# Side-chain substitutions in a nanobody against acylphosphatase

The target is an acylphosphatase from Bacteroidota, a small enzyme that hydrolyzes acyl phosphates. The site modelled here runs along one helix and takes in part of another, a neighboring strand and adjoining loops.

Target sequence: MNSLTRAGITVSGRVQGVGFRMWVKHQARSLDLSGFVRNCPDGSVYVEAEGGKEHVMQLISLCSTGPERSQVVDISYSFMPPTGTPEFIIR

Starting nanobody: EVQLQASGGGLVQAGGSLRLSCAASRSISNLLPLGWYRQAPGKQRELVASISSRGVTIYPDSVKGRFAISRDNAENTVYLQMNSLKPEDTAVYYCNTFDRRSRQFWGQGTQVTVSS

A model of the two together, with the target as the first chain:
Amino acid sequence: MNSLTRAGITVSGRVQGVGFRMWVKHQARSLDLSGFVRNCPDGSVYVEAEGGKEHVMQLISLCSTGPERSQVVDISYSFMPPTGTPEFIIR
Amino acid sequence: EVQLQASGGGLVQAGGSLRLSCAASRSISNLLPLGWYRQAPGKQRELVASISSRGVTIYPDSVKGRFAISRDNAENTVYLQMNSLKPEDTAVYYCNTFDRRSRQFWGQGTQVTVSS
Repeated sequence: MNSLTRAGITVSGRVQGVGFRMWVKHQARSLDLSGFVRNCPDGSVYVEAEGGKEHVMQLISLCSTGPERSQVVDISYSFMPPTGTPEFIIR
Repeated sequence: EVQLQASGGGLVQAGGSLRLSCAASRSISNLLPLGWYRQAPGKQRELVASISSRGVTIYPDSVKGRFAISRDNAENTVYLQMNSLKPEDTAVYYCNTFDRRSRQFWGQGTQVTVSS
């Protein structure tokens, strides 16, 4: 029950150029999560987040809203093995 | 600060339905996602459904197709329609949200018991 959970998260919609990556970094750090967020060539945003399962799922839920200037139309996620990453960064 | 009030739990036979409500003390239009979580005895609390201010929904596979979350901004209320209930859905159900400053708020739980 105390093991790390890691998820890969894809967020689609008007999500690039709206402060999405900085917003995700802020949310993830406030939830004690590590990982990264990056823009994808297809216009989506990709996030990997690692930490307690409840907080990972809360980040996924938060990403469905995004920052005020964004318009999220879809979100998907899948679990993956944890890596032990110590920080949350923008790539 | 947001106060959340969950209600609508109860005892139901397997295959039955329940509708949970979560009323917020302020407008939910300005809240980040509202979510339903559940916790069975001895288990970790898990997400059951969430809905963003713009209507984007998330469901884990365990409830997808059986549960539906919805929001009514005029009533400041979020609902969870639970269909085709199974004994493994037995848990205390909680609603949760975040404000714009990322502060987390939990409602008191409502017990759902599904008998076989």

Every structure and effect described here comes from computational prediction, not from measurement. Residues are numbered sequentially along each chain rather than by an antibody scheme. Each variant was made from the best design so far, called the working design, and compared with it.

## Ser50 to Leu and Phe98 to Tyr

After Ser50 to Leu in CDR2 and Phe98 to Tyr in CDR3, the binder showed a loss in predicted affinity. Ser50 had hydrogen-bonded to target Ser61, and Phe98 had rested against target Gln58 and Leu62. The variant could not be placed reliably, so neither substitution could be singled out, and both were dropped.

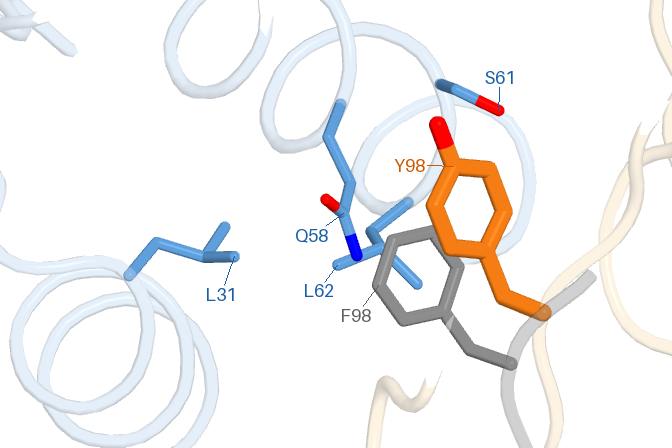
Phe98 to Tyr, with the old side chain in gray, the new in orange, and target Leu31, Gln58, Ser61 and Leu62 in blue. These views use one predicted model apiece and draw its polar contacts as dashes; the text goes by what most predictions agree on, which may be fewer bonds.

## Gln104 to Leu

The binder with Gln104 to Leu was a far stronger predicted hit than the working design. This CDR3 glutamine had hydrogen-bonded to target Gln58, which leucine only grazed. The binder also shifted on the target, so the gain may have come from a better overall fit rather than from leucine's own contact. Leu104 was carried forward.

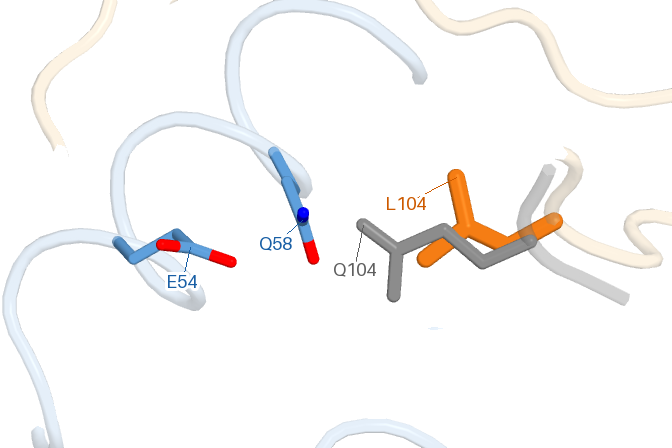
Gln104 to Leu beside target Glu54 and Gln58.

## Leu32 to Arg and Pro33 to Val

Two substitutions were made in CDR1, Leu32 to Arg and Pro33 to Val, and predicted binding improved. Arg32 kept leucine's contact with target Thr65, reached target Trp23 and hydrogen-bonded to the backbone of target Gly66. Val33 retained proline's contact with target Ser61 but not Leu62. Arginine's long stem and polar tip plausibly suited this junction of helix and loop, though its share of the gain was not isolated. Both were kept.

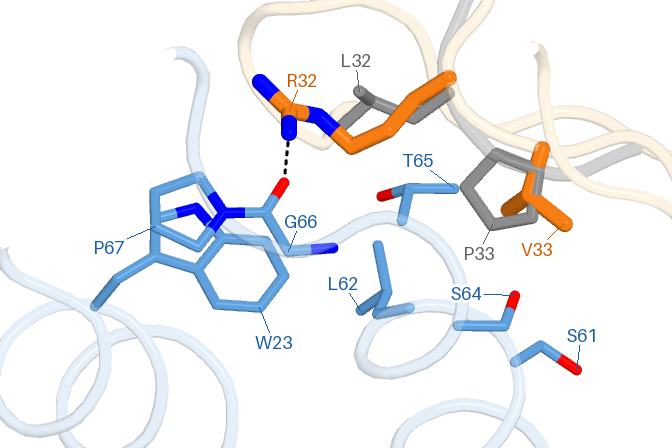
Leu32 to Arg and Pro33 to Val near target Trp23, Ser61, Leu62, Thr65 and Gly66.

## Tyr59 to Trp

Relative to the working design, Tyr59 to Trp was predicted to bind worse. Either ring at this CDR2 position only brushed target Tyr77, while binder Val33 and Ile58 gained contacts with target Thr65 and Ser61, respectively. These contacts did not explain the loss. Tyr59 stayed.

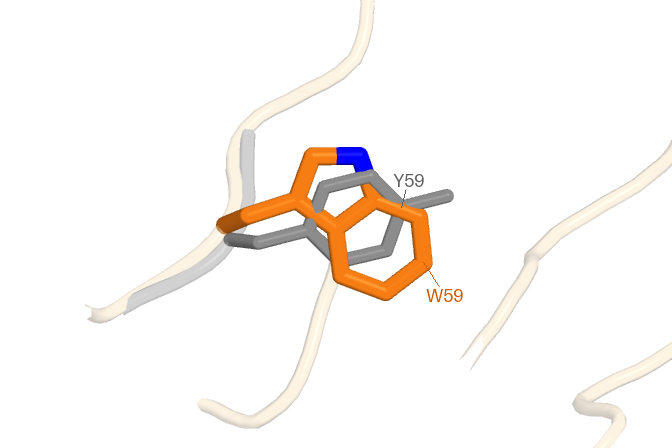
Tyr59 to Trp, with no target residue close enough to draw.

## Tyr59 to Gly and Phe98 to Tyr

The modelled effect of Tyr59 to Gly with Phe98 to Tyr was greatly reduced target engagement. Gly59 made no lasting contact, and the binder docked differently: residue 98 left target Gln58 and Leu62 for target Leu4, Gly51 and a hydrogen bond to the Asp32 backbone. Both variants containing Tyr98 had now been rejected, suggesting that its hydroxyl fitted the original site poorly, although it was never tested alone.

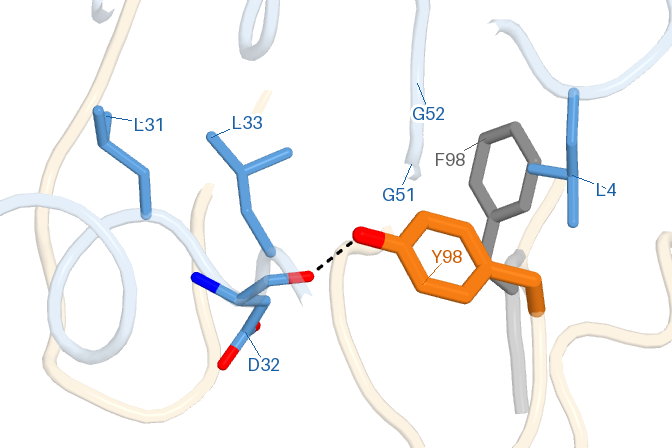
Phe98 to Tyr near target Leu4, Asp32 and Gly51, with the old binder laid onto the new pose.

## Leu34 to Val

After Leu34 to Val, predicted affinity was about level with that of the working design. Neither side chain at this CDR1 position touched the target consistently, which may be why shortening it mattered little. Leu34 was retained.

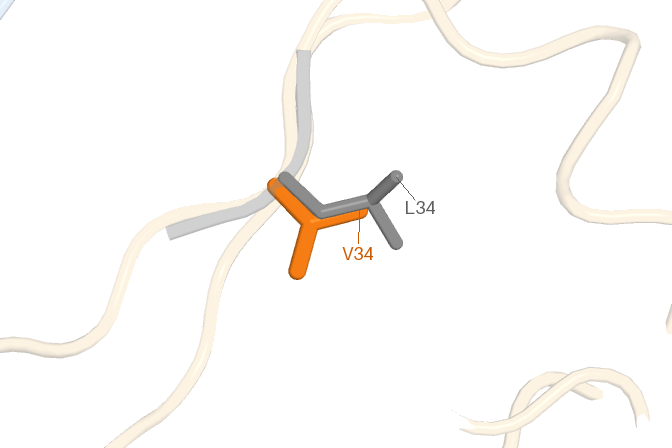
Leu34 to Val, with no target residue near enough to show.

## Ser53 to Trp and Ser102 to Val

With Ser53 to Trp and Ser102 to Val, the binder was a stronger predicted hit. Position 53 in CDR2 only skimmed target Thr65 before and after. In CDR3, Val102 traded serine's hydrogen bond to target Gln27 for packing against Gln27 and Leu62.

Elsewhere, binder Arg32 gained a hydrogen bond to target Thr65, and binder Val33 moved from target Ser61 to Thr65. Ser61 lost its hydrogen bond to binder Ser50 but met binder Ile58. Covering the nonpolar Leu62 may have helped, but the substitutions were not separated. Both joined the working design.

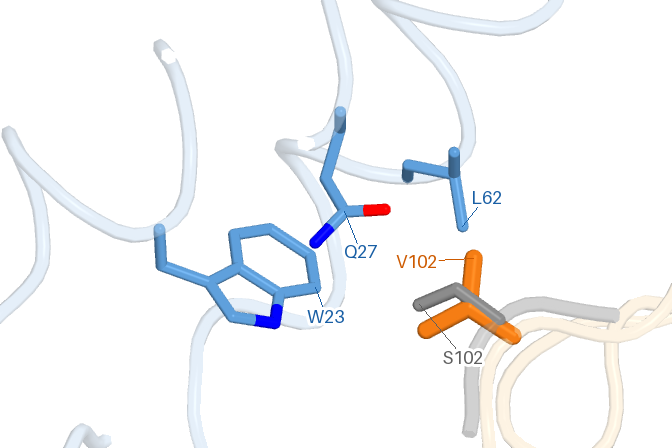
Ser102 to Val among target Trp23, Gln27 and Leu62.

## Arg32 to Leu and Ile58 to Glu

Arg32 was changed to Leu and Ile58 to Glu, and predicted binding declined steeply. Arg32 had engaged target Trp23, Thr65 and Gly66, while Ile58 in CDR2 had lain against target Ile60, Ser61 and Ile75. No dependable complex emerged, and the pair was discarded. Placing a charge against two isoleucines was probably costly, as may have been the loss of arginine's hydrogen bonds.

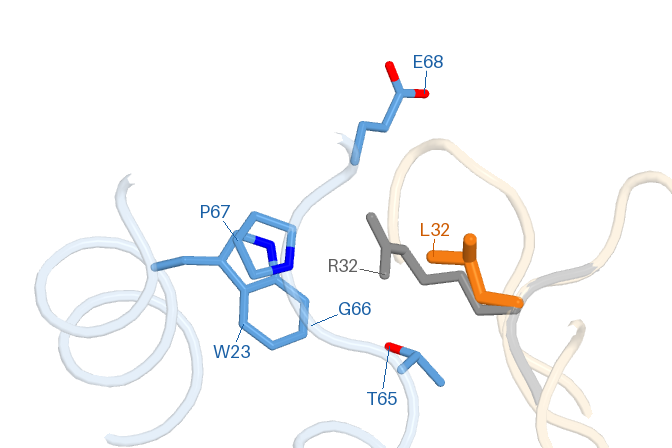
Arg32 to Leu near target Trp23, Thr65 and Gly66, with the variant laid onto the earlier pose.

## Ile58 to Thr

Compared with the working design, Ile58 to Thr was expected to bind far worse, and its position on the target became uncertain. Threonine is branched like isoleucine but smaller and polar. This lone substitution suggested that the patch at target Ile60 and Ile75 needed a substantial nonpolar partner, and Ile58 stayed.

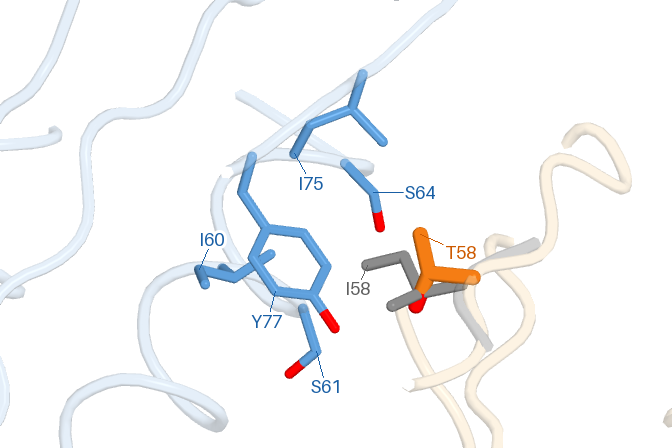
Ile58 to Thr near target Ile60, Ser61 and Ile75, with the variant laid onto the earlier pose.

## Phe98 to Lys

Phe98 to Lys sharply reduced computed target engagement. The ring had covered target Gln58 and Leu62, whereas the lysine variant found no convincing placement. A flexible, charged chain was presumably a poor replacement for a flat, nonpolar face against this helix. Phe98 remained.

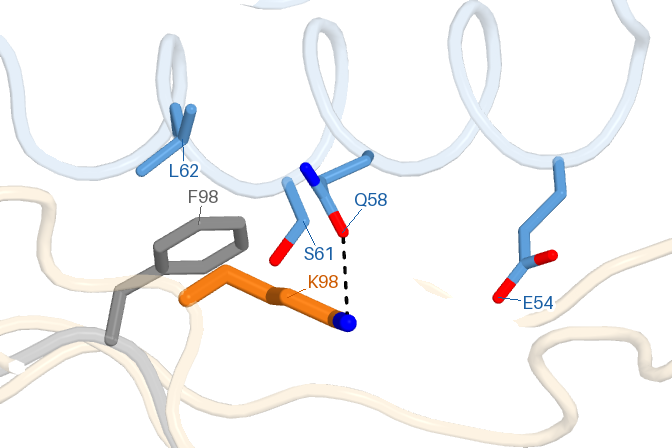
Phe98 to Lys beside target Glu54, Gln58, Ser61 and Leu62.

## Arg32 to Gln and Arg54 to Phe

After Arg32 to Gln and Arg54 to Phe, the binder showed a large loss in predicted affinity. Gln32 still touched target Thr65 but lacked arginine's hydrogen bonds and its reach to target Trp23. In CDR2, Phe54 lay against target Gln71 as arginine had. The lost contacts pointed toward position 32, without clearing position 54. Neither was kept.

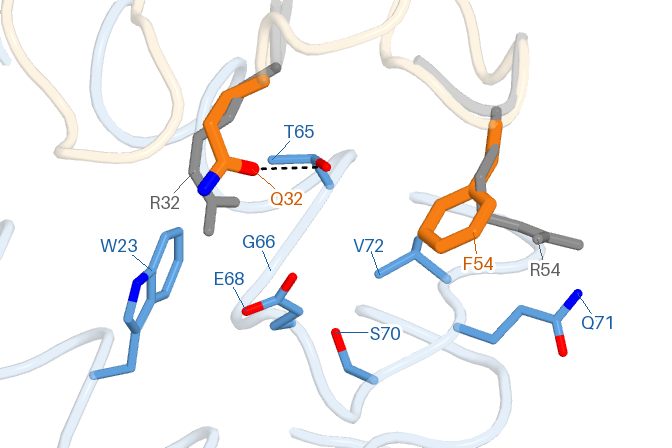
Arg32 to Gln and Arg54 to Phe with target Trp23, Thr65, Gly66 and Gln71.

## Ser50 to Gly and Ser52 to Lys

The binder with Ser50 to Gly and Ser52 to Lys was a much weaker predicted hit. Ser50 had grazed target Ser61, and Ser52 had sat against target Ser64. The variant had no well-defined docking and was set aside. Lysine may have been too long for this close approach, or glycine may have loosened CDR2.

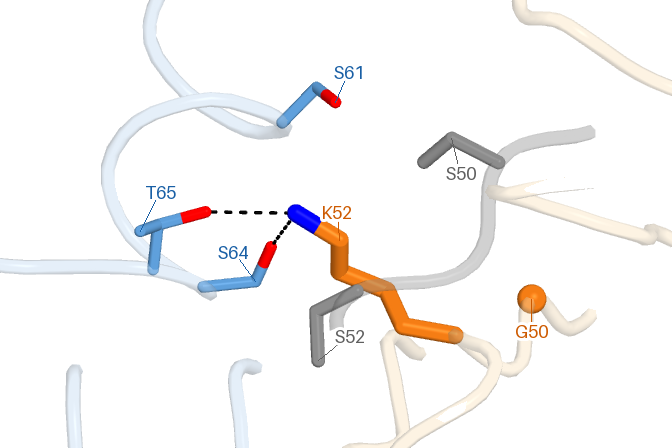
Ser50 to Gly and Ser52 to Lys near target Ser61, Ser64 and Thr65.

## Ile58 to Arg and Leu104 to Tyr

The next substitutions were Ile58 to Arg and Leu104 to Tyr, and the computed outcome was a severe decline in binding. With no trustworthy placement, the new contacts were unknown. Leu104 had scarcely met target Gln58, so a charge facing target Ile60 and Ile75 seemed the likelier cause, though position 104 had mattered before. Both were rejected.

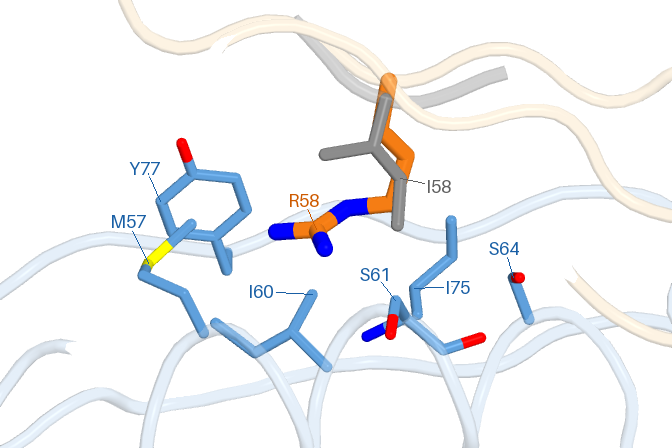
Ile58 to Arg near target Ile60, Ser61 and Ile75, with the variant laid onto the earlier pose.

## Val33 to Arg and Leu104 to Ile

Relative to the working design, Val33 to Arg with Leu104 to Ile was predicted to bind much worse. Val33 had rested on target Thr65, and Leu104 had lightly touched target Gln58. The variant could not be positioned with confidence and was dropped. Arginine may have crowded the helix, but an effect of isoleucine's different branching could not be excluded.

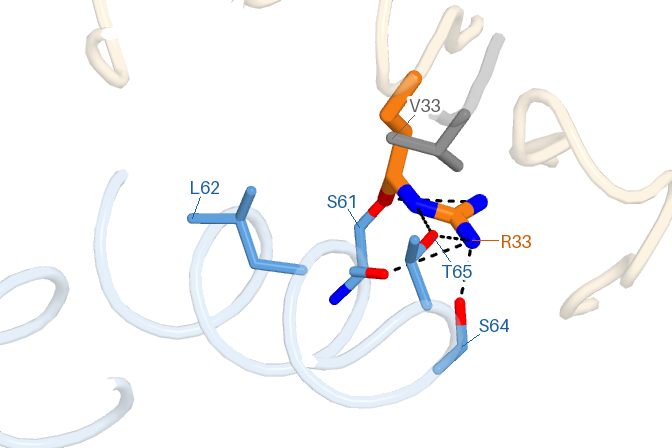
Val33 to Arg beside target Ser61, Leu62, Ser64 and Thr65.

## Ile58 to Leu and Phe98 to Ser

The effect of Ile58 to Leu with Phe98 to Ser was a large drop in modelled engagement. Leu58 still met target Ile60 and Ile75, exchanging Ser61 for Tyr77, but Ser98 hardly reached the helix. Binder Trp53 took over target Thr65 from binder Val33, which returned to target Ser61. The binder's framework residues Tyr37 and Arg45 lost their packing against target Gln58 and Glu54, respectively. Removing the ring may have unseated that end of the interface. Neither substitution was adopted.

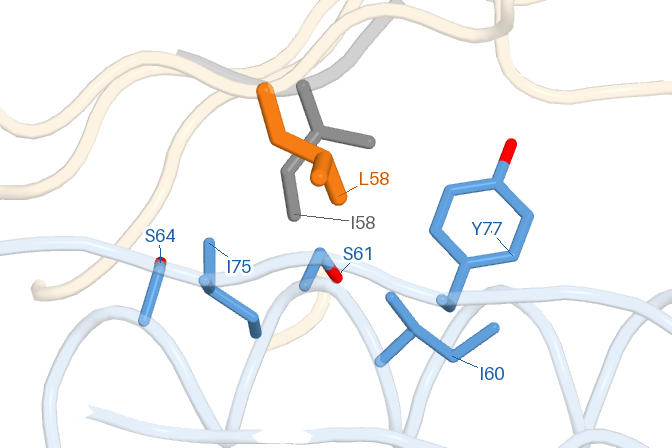
Ile58 to Leu among target Ile60, Ser61, Ile75 and Tyr77.

## Ser50 to Gln

After Ser50 to Gln, predicted affinity fell far below that of the working design. Where serine had only grazed target Ser61, glutamine hydrogen-bonded to both Ser61 and Ser64, and binder Arg54 gained a hydrogen bond to the backbone of target Ser70. However, binder Val33, Tyr37 and Arg45 all lost packing. The longer side chain may have propped the surfaces apart, costing more than the new bonds returned. Ser50 stayed.

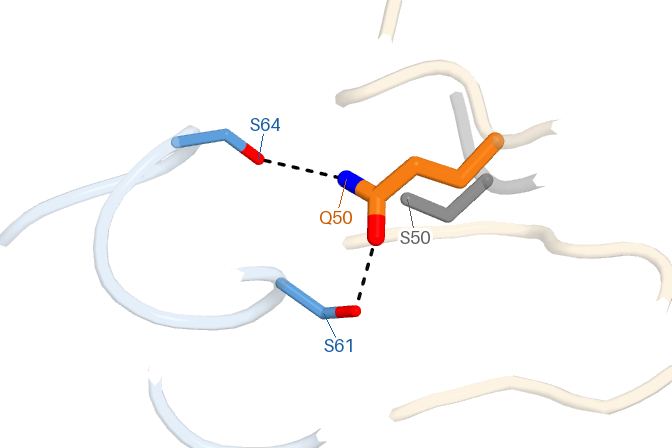
Ser50 to Gln facing target Ser61 and Ser64.

## Arg32 to Thr and Arg54 to Tyr

With Arg32 to Thr and Arg54 to Tyr, the binder was a far weaker predicted hit. Thr32 touched target Thr65 and hydrogen-bonded to it through its own backbone, but missed target Trp23 and Gly66. Tyr54 kept the contact with target Gln71 and hydrogen-bonded to the backbone of target Ser70. The binder shifted, parting its Val33 from target Thr65 and its Ile58 from target Ser61. The new bonds apparently could not offset these losses, and the pair was not kept.

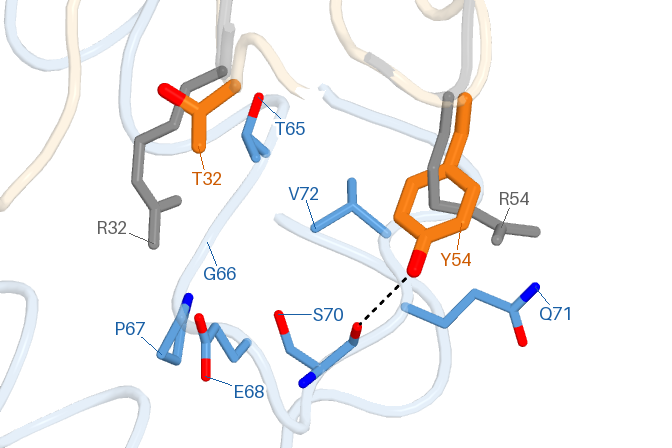
Arg32 to Thr and Arg54 to Tyr with target Thr65, Gly66, Ser70 and Gln71.

## The resulting design

The best design carried Leu32 to Arg, Pro33 to Val, Ser53 to Trp, Ser102 to Val and Gln104 to Leu. It was predicted to bind far better than the starting nanobody, with a confidently modelled interface.

Final sequence: EVQLQASGGGLVQAGGSLRLSCAASRSISNLRVLGWYRQAPGKQRELVASISWRGVTIYPDSVKGRFAISRDNAENTVYLQMNSLKPEDTAVYYCNTFDRRVRLFWGQGTQVTVSS

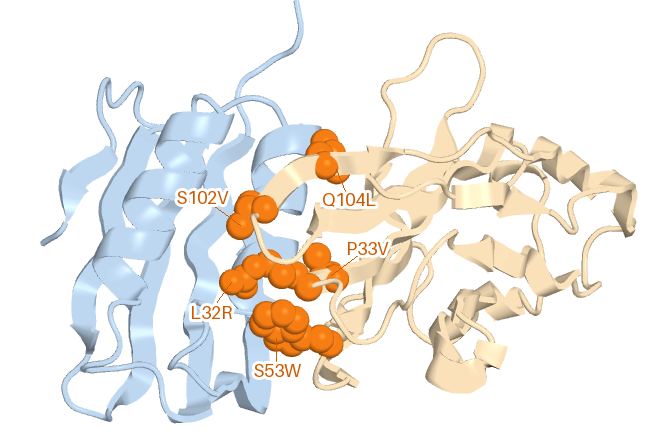
The whole final complex, with the target in pale blue, the binder in pale orange and side chains that differ from the start as orange spheres.

## What this target wants from a binder

The predictions favored nonpolar packing along the central helix: binder Ile58 against target Ile60 and Ile75, and binder Phe98 and Val102 around target Leu62. They also favored a long hydrogen-bond donor, arginine, at binder position 32 to span target Trp23, Thr65 and Gly66. Compact side chains suited binder positions 33, 50 and 52, and leucine was preferred to glutamine at 104 despite making little contact. Salt bridges from binder Arg45 to target Glu54 and from binder Arg100 to target Glu68 flanked the interface, although neither arginine was varied.

The predictions argued against polar or charged residues at binder positions 58 and 98, bulkier ones at 50, and replacing Arg32, though some of that evidence came from paired substitutions. They also disfavored adding hydrogen bonds when the price was lost packing along the helix.